# Fitting a minibinder to a blue copper domain-containing protein

How does one small protein hold both an extended stretch of backbone and an uneven patch of side chains? That was the problem posed by our target, a blue (type 1) copper domain-containing protein from Pseudomonadota. Its site offered a basic loop running into a greasy strand and, alongside them, a surface mixing aromatic, aliphatic and acidic groups.

The target: MLMHKKRGSRVKVFGICLAFLLTPFVATKAYAGGYAQHQISIKGFEFVPKELQVSRGDTVVWVNHDIVPHSIVISSTEQAISPELESGETFIYVVGSSMAYECGLHPSMTGKLTIP

The starting binder, 93 residues long: SLVVQAEGKADDDDKIFLVQVKIKVEDGRLYVEEAAAYAYDEDDIDNPRNRKRYDVEKIDAEIRNGRLRVRAELVNEDGDVKEFDLDVDLAAQ

Predicted complex (target, then binder):
């Protein structure tokens, strides 16, 4: 049996960032005009906050703070609603209904928009 | 949770790697909860959409004497294998 194994290739690291993450809490933002704008940070393989109370017609903005890409996929339909967001990119969404969602690239990353 | 974000360069070609790892401690043991790795050619640094995903395999993380060690094999769909071996002093961060 011949075993062809590519060995010795290494990734030499030249940049490192370490961060400790805390558990997020639910927050909302109200403003004049009847519709709120909310921000969800994508960082450390998490949506922050993980759960967000919203109203129909509100705007939600996801911002990717990770160095790896992420996307927004509706959990119930598995339909992507955003493109893959590179580091620093944003996605803007107008709330139609309550929604459980996840990252399409890292499915353990979940979040929820709730209309009370 | 501890999140590690690393940038590096392969020693056998012109690929730049972005590696992100999320580490949790449960019952006194370290677990890697999530890991992702992507690469692009150095000439494509202005075109992040040209990145290629690498699977993160055999990943292991430990903390000993104040140092974090993270090891893995990064494997793409073409069978290219890179060793990832990070050793960092936690007090210096």
């Amino acid at each position: 049996m011949l075993m062809h194994k590519k060995r010795g290739s290494r990734v030499k690291v030249f940049g490192i960032c370490l961060a400790f993450l805390l558990t997020p809490f639910v927050a909302t933002k109200a403003y004049a005009g009847g519709y709120a704008q909310h921000q969800i940070s994508i960082k450390g393989f998490e949506f922050v906050p993980k759960e967000l109370q919203v109203s129909r017609g509100d705007t939600v903005v996801w911002v990717n703070h990770d160095i790896v890409p992420h996307s927004i996929v509706i959990s119930s339909t598995e339909q992507a609603i955003s493109p893959e967001l590179e580091s620093g990119e944003t996605f803007i969404y107008v709330v139609g209904s309550s929604m459980a969602y996840e990252c399409g690239l890292h499915p353990s990353m979940t979040g929820k928009l709730t209309i009370p | 949770s501890l999140v590690v974000q690393a940038e590096g360069k392969a020693d056998d070609d012109d690929k730049i790697f972005l590696v992100q790892v999320k580490i949790k401690v449960e019952d006194g043991r370290l677990y890697v909860e999530e890991a992702a790795a992507y690469a692009y050619d150095e000439d494509d640094i202005d075109n992040p959409r040209n990145r290629k995903r690498y699977d993160v395999e055999k990943i292991d993380a430990e903390i000993r004497n104040g140092r974090l060690r993270v090891r893995a094999e990064l494997v793409n769909e073409d069978g290219d294998v890179k060793e990832f071996d990070l050793d960092v002093d936690l007090a210096a961060q």

All structures and effects here were predicted by a structural model, so they are plausible but have not been verified by measurement.

At the outset, the binder's first strand paired with the target backbone from Lys12 to Ala19, and its seventh with target Ser9 and Val11. Its second and third strands covered the patch around target Phe45 and Val68. In each trial, a script applied several swaps to the best binder so far, which I will call the working design.

## Trial 1: Gln5Met, Ala36Lys, Gln93Ser

Much weaker binding was computed for Gln5Met, Ala36Lys and Gln93Ser together. The variant could not be placed reliably, so only the old contacts offered clues. Binder Gln5 had rested on target Ile67, Gln93 on target Leu18, and Ala36 against target Phe45, Val68 and His106. A long, charged lysine may have fitted poorly where a methyl group had sat.

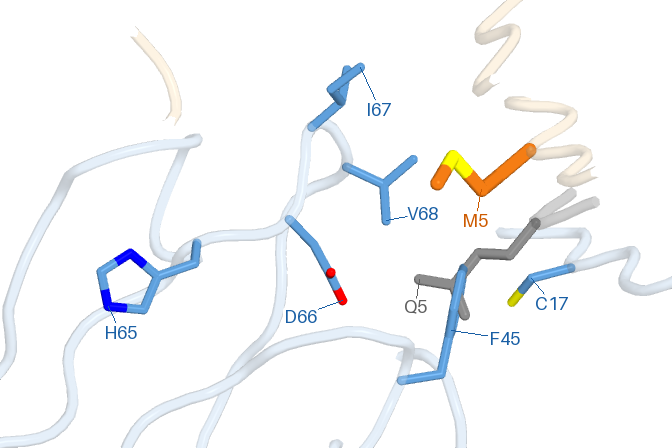
Gln5Met near target Cys17 and Ile67, with the old side chain gray, the new one orange and target residues blue. Only one of the repeated predictions is pictured each time, with dashes for its possible hydrogen bonds; the text goes by what most predictions agree on, which may be fewer bonds.

## Trial 2: Ala6Trp, Gly8Tyr, Asp11Tyr, Gln20Arg

As a result of Ala6Trp, Gly8Tyr, Asp11Tyr and Gln20Arg, a great deal of predicted affinity was lost, and no dependable complex emerged. Binder Ala6 and Gly8 had lain by target Val13, where large rings might have crowded the paired strands. Asp11 had hydrogen-bonded to target Arg10, and Gln20 to target Asp66 and the Ile67 backbone, so several contacts were at risk.

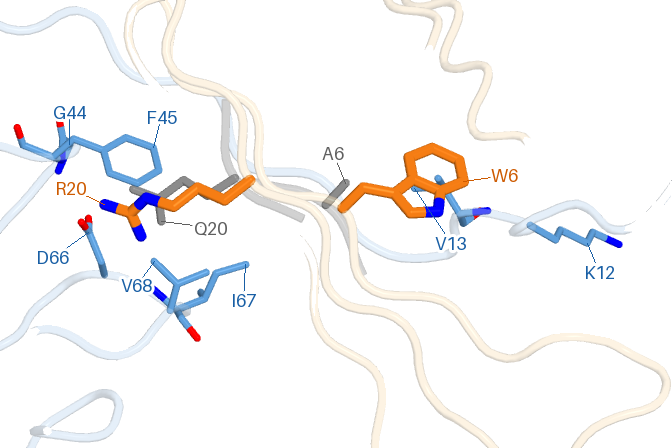
Gln20Arg and Ala6Trp with target Val13, Phe45 and Asp66.

## Trial 3: Ser1Tyr, Gln5Ile, Glu7Met, Phe84Asn

Built from the working design, the variant with Ser1Tyr, Gln5Ile, Glu7Met and Phe84Asn was predicted to be the weaker binder. The three N-terminal swaps kept their backbone bonds, and Tyr1 added a hydrogen bond to target Glu46. But Asn84 scarcely reached target Val11 and Val13, which phenylalanine had covered, and binder Gln20 lost its bond to target Ile67. Those losses may have outweighed the gain.

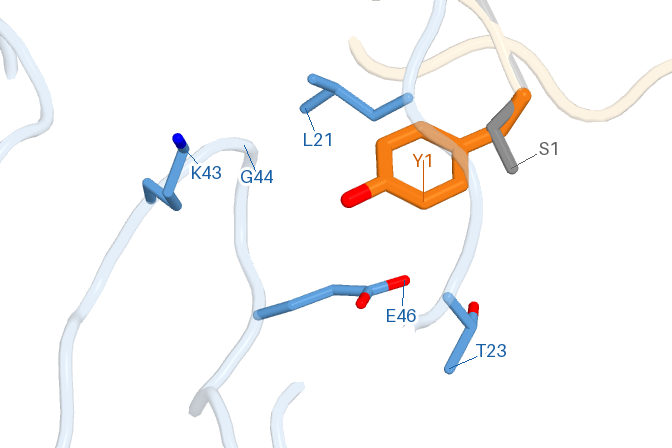
Ser1Tyr beside target Leu21 and Glu46.

## Trial 4: Glu7Asp, Glu34Asp

With Glu7Asp and Glu34Asp, the modelled grip loosened sharply, leaving the binder's placement uncertain. Glu7 had lain against target Phe14, while Glu34 had touched target Phe45 and His106 and hydrogen-bonded to target Ser108. Both swaps preserved charge, so aspartate's shorter reach or its poorer fit to strands was a possible cause.

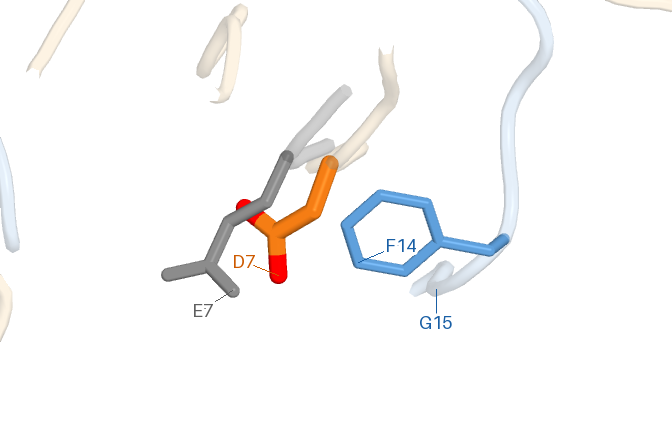
Glu7Asp beside target Phe14 and Gly15.

## Trial 5: Glu7Ala, Asp46Gly

Predicted engagement of the target by the Glu7Ala, Asp46Gly variant intensified greatly. Ala7 kept the backbone bonds to target Phe14 and Gly15 and still touched the ring, so these contacts needed no glutamate. In a binder loop, Asp46 had lacked a steady partner, and Gly46 only grazed target Glu86, but binder Tyr40 now hydrogen-bonded to that glutamate. Binder Asp11 also gained a salt bridge to target Lys12, while giving up other contacts.

Removing negative charge near a greasy ring or an acidic loop may have helped, though neither swap was tested alone. This became the working design.

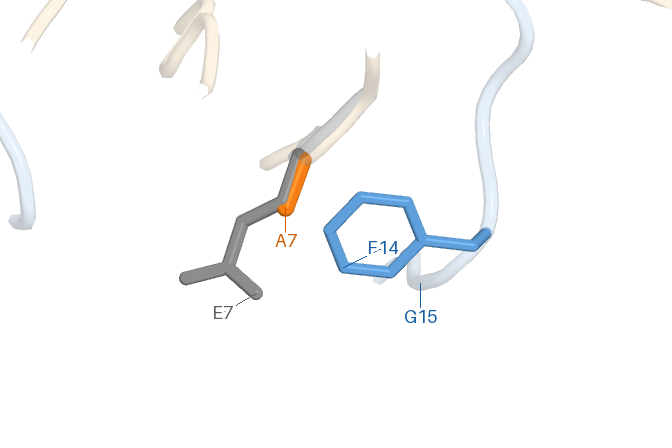
Glu7Ala beside target Phe14 and Gly15.

## Trial 6: Ala7Trp, Gln20Trp, Lys82Tyr

The Ala7Trp, Gln20Trp and Lys82Tyr changes badly hurt predicted binding, and gave no trustworthy arrangement. Ala7 had touched target Phe14, and Lys82 target Ser9 and Val11. Gln20 had nestled among target Phe45, Asp66 and Val68, where a bulky indole probably could not reproduce the amide's hydrogen bonds.

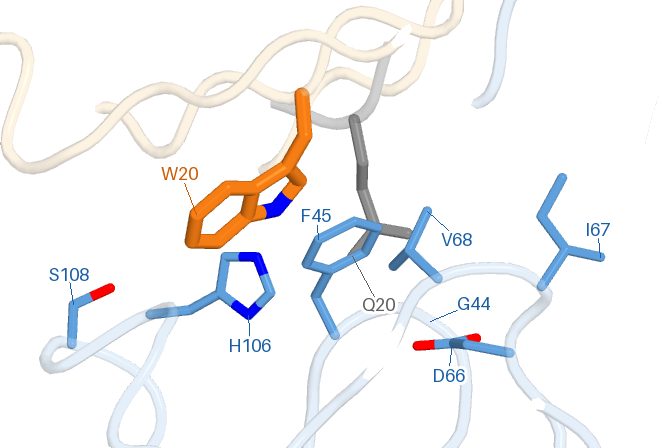
Gln20Trp among target Phe45, Asp66, Ile67 and Val68.

## Trial 7: Ala6Asn, Ala10Asp, Gln20His, Lys22Trp

For Ala6Asn, Ala10Asp, Gln20His and Lys22Trp, computed binding was far weaker, with no clear docking position. Besides replacing the Gln20 amide, these swaps removed the charge that paired binder Lys22 with target Glu46 and put a polar group where Ala6 had met target Val13. Any of these could have mattered.

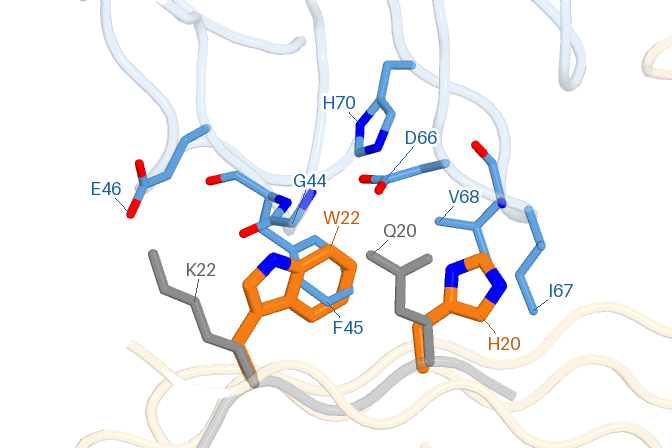
Gln20His and Lys22Trp with target Phe45, Glu46 and Asp66.

## Trial 8: Ser1Val, Gln20Asn, Glu34Phe, Leu90Val

Ser1Val, Gln20Asn, Glu34Phe and Leu90Val resulted in a large loss of predicted affinity. The complex was too uncertain to read. Asparagine kept an amide but perhaps could not span target Asp66 and Ile67, and phenylalanine could not replace the hydrogen bond from binder Glu34 to target Ser108.

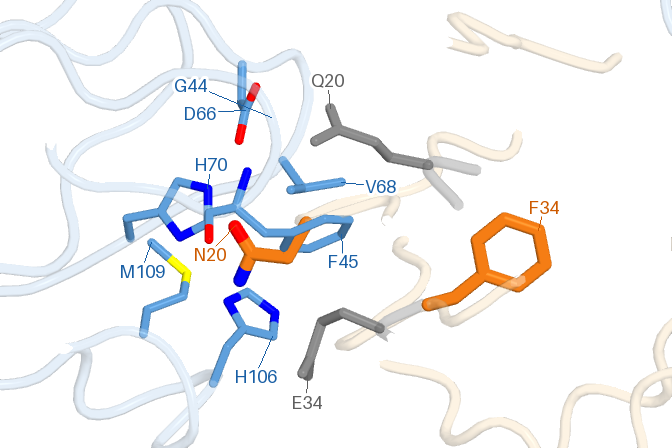
Gln20Asn and Glu34Phe with target Phe45, Asp66 and His106.

## Trial 9: Gln20Tyr, Glu83Val

Made from the working design, the Gln20Tyr, Glu83Val variant was modelled as much the weaker binder, without a reliable fit. Glu83 had held target Ser9 and Val11 through its backbone, which valine could in principle also do. Suspicion therefore fell on losing the Gln20 side chain, although that swap was not isolated.

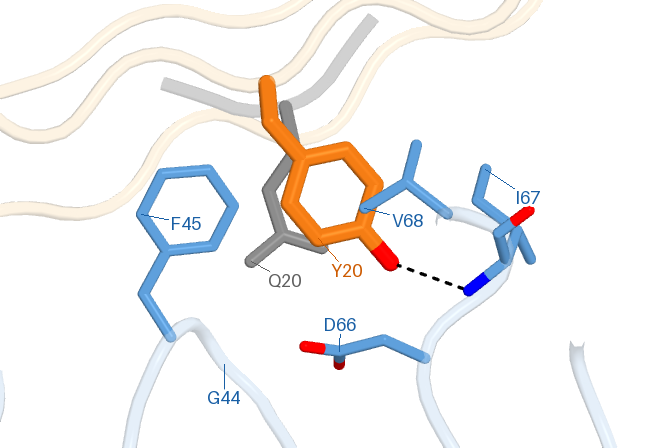
Gln20Tyr among target Phe45, Asp66 and Val68.

## Trial 10: Val3Gln, Gly8Ser, Leu86Ile, Leu90Val

With Val3Gln, Gly8Ser, Leu86Ile and Leu90Val, the predicted grip neither tightened nor loosened appreciably. Binder position 3 traded a backbone bond with target Ala19 for a hydrogen bond to target Gly44. Ser8 gained contact with target Val11, while position 86 lost target Ile16 and Ser1 released target Leu21. Gains and losses apparently balanced, and the swaps were not kept.

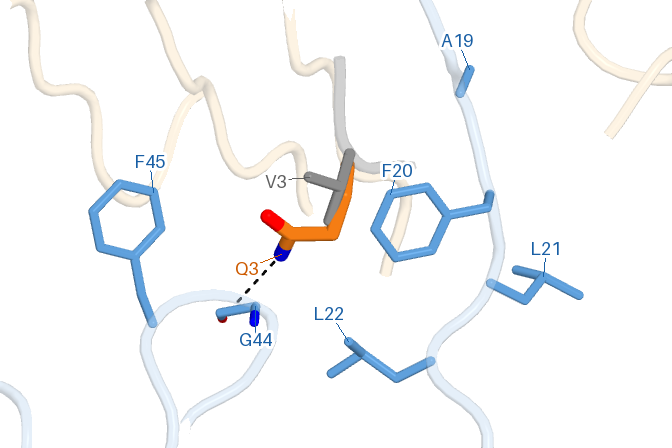
Val3Gln near target Ala19, Phe20 and Gly44.

## Trial 11: Lys9Trp, Asp12Gln, Ala36Lys, Leu74Val

Under Lys9Trp, Asp12Gln, Ala36Lys and Leu74Val, modelled engagement waned steeply, and the binder sat differently. Position 9 lost its backbone pairing with target Lys12, position 12 its bond to target Ser9, and position 36 its seat on target Phase45. Both variants carrying Ala36Lys had now fared badly, consistent with a need for a small residue there.

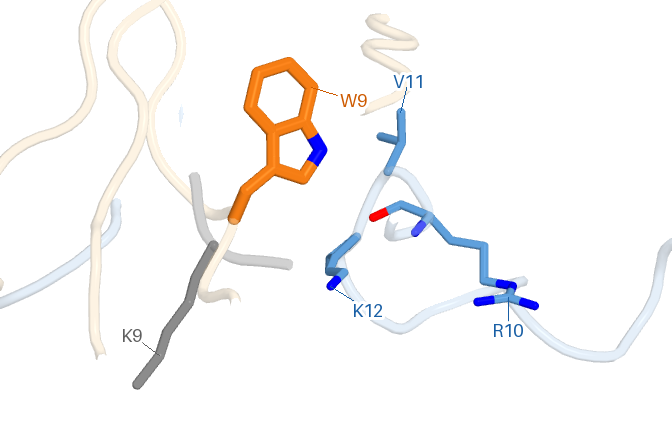
Lys9Trp near target Arg10, Val11 and Lys12.

## Trial 12: Ile16Phe, Tyr40Asp, Glu83Gln, Phe84Arg

The Ile16Phe, Tyr40Asp, Glu83Gln and Phe84Arg changes were roughly neutral for predicted binding. Yet the binder shifted, and all four positions lost their steady partners, including target Phe14, Glu86, Val11 and Val13. The contacts did not explain why this cost so little. The working design stayed as it was.

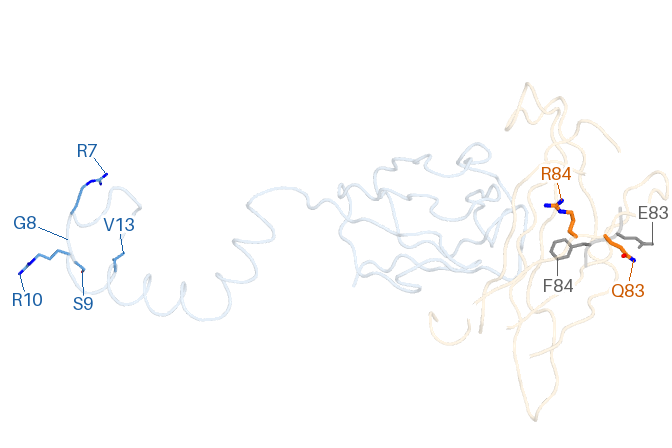
Glu83Gln and Phe84Arg with target Ser9, Arg10 and Val13.

## Trial 13: Ile16Val, Lys82Arg

Essentially unaltered binding was computed for Ile16Val with Lys82Arg. Valine touched target Phe14 as isoleucine had. Where Lys82 had leaned on target Ser9 and Val11, arginine met target Gly8 and hydrogen-bonded to the Ser9 backbone. Binder Glu83 lost its own bond to that serine, and Asp85 its salt bridge to target Arg10, perhaps cancelling the gain. The variant was set aside.

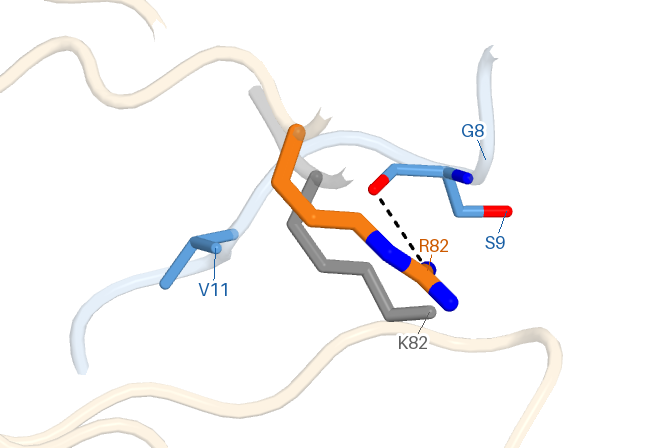
Lys82Arg beside target Gly8, Ser9 and Val11.

## Trial 14: Ser1Arg, Lys9Glu, Asp11Pro, Glu34Arg

As a result of Ser1Arg, Lys9Glu, Asp11Pro and Glu34Arg, expected affinity fell a long way, and no convincing complex formed. Proline removed the charge that had paired with target Lys12 and may have distorted the binder loop. Arg34 reversed the charge facing target Phe45 and Ser108, another possible cause.

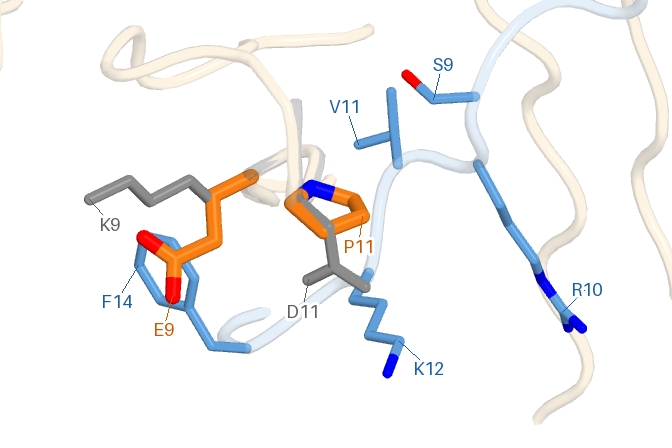
Lys9Glu and Asp11Pro with target Arg10, Lys12 and Phe14.

## Trial 15: Lys9Thr, Lys58Glu, Glu83Asp, Leu86Val

Adding Lys9Thr, Lys58Glu, Glu83Asp and Leu86Val to the working design gave the stronger predicted binder. Threonine, well suited to strands, kept the backbone bond to target Lys12 and added contact with target Phe14. Asp83 retained its backbone pairing and now touched target Arg10, while Val86 still covered target Val13 and Ile16. Position 58 had no steady partner before or after, but neighbouring Glu57 gained a salt bridge to target Lys5. A more negative binder plausibly suited this basic loop. All four swaps were carried forward.

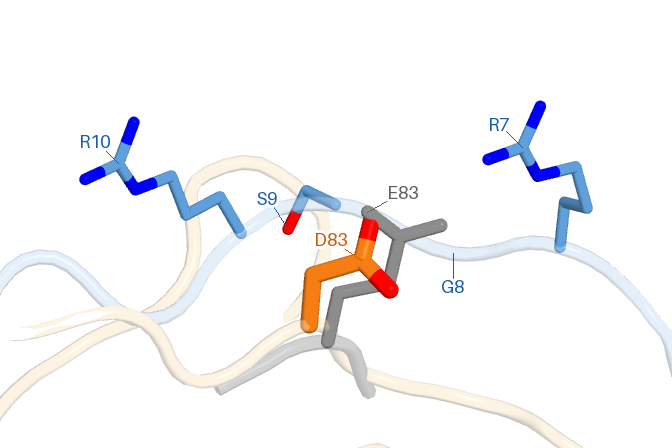
Glu83Asp near target Arg7, Ser9 and Arg10.

## Trial 16: Ile16Val, Gly46His, Lys82Arg

With Ile16Val, Gly46His and Lys82Arg, the computed grip tightened. His46 lay against target Glu86 and Ser87, a loop that glycine had hardly reached. Val16 stayed on target Phe14, Arg82 engaged target Gly8 and Ser9, and binder Asp83 gained a salt bridge to target Arg7. Two of these swaps had been neutral together in trial 13, which pointed toward histidine, but the background had changed too. All three joined the working design.

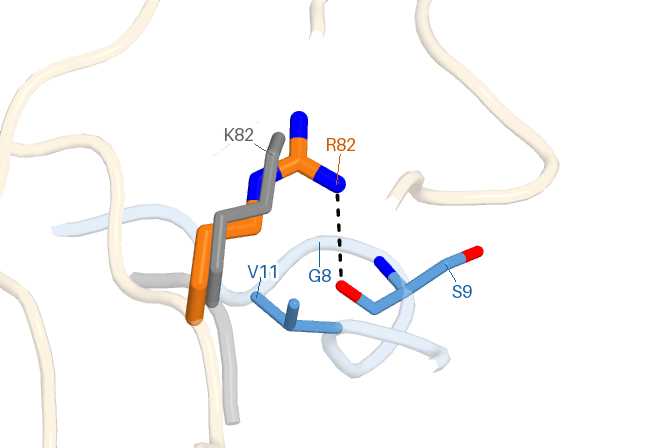
Lys82Arg with target Gly8, Ser9 and Val11.

## Trial 17: Lys24Leu, Ala35Ser

Predicted engagement by the Lys24Leu, Ala35Ser variant persisted about unchanged. Binder position 24 made no steady contact either way, and Ser35, like alanine, only brushed target Phe45, now with His106 as well. Both probably lay too far out to matter, and neither swap was kept.

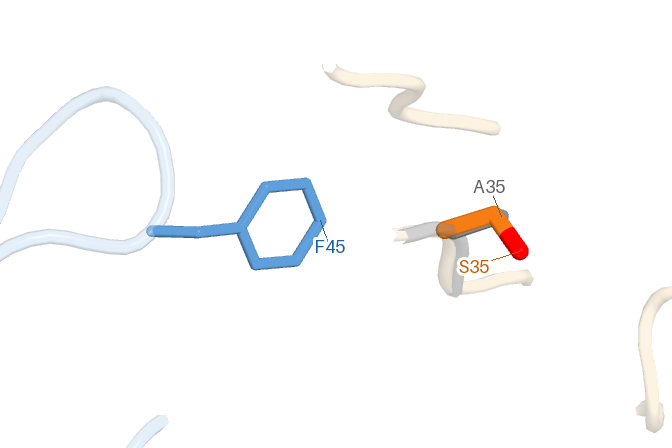
Ala35Ser near target Phe45.

## What this target wants from a binder

The best design came from trial 16: SLVVQAAGTADDDDKVFLVQVKIKVEDGRLYVEEAAAYAYDEDDIHNPRNRKRYDVEEIDAEIRNGRLRVRAELVNEDGDVRDFDVDVDLAAQ

It carried Glu7Ala, Lys9Thr, Ile16Val, Asp46His, Lys58Glu, Lys82Arg, Glu83Asp and Leu86Val. Its interface was modelled with confidence, and its predicted binding was far better than at the start.

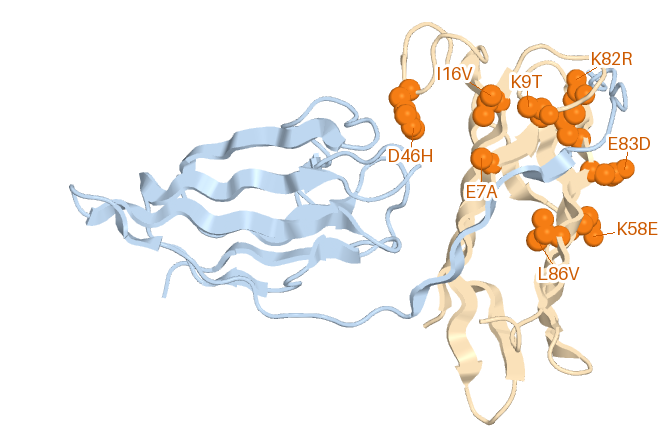
The final complex, with the target pale blue, the binder pale orange and side chains that differ from the start as orange spheres.

The predictions favored backbone pairing along the target's extended segment, through binder positions 3, 5, 7 and 9 on one side and 79, 81 and 83 on the other. Compact Ala7 and Thr9 suited target Phe14, while hydrophobic Phe84 and Val86 covered target Val13. Binder acids at 11, 73 and 83 met target Lys12 and Arg7, and binder Tyr40, His46 and Arg51 met the acidic loop around target Glu86.

Around target Phe45, the favored binder residues were Gln20 for its hydrogen-bonding amide, Lys22 for its charge, Glu34 for its reach and Ala36 for its small size. Every variant that altered one of these fared far worse, as did those with tryptophan in the first strand, though always alongside other swaps. The predictions thus favored preserving that patch, avoiding bulk in the middle of the first strand, and matching charge around the edges.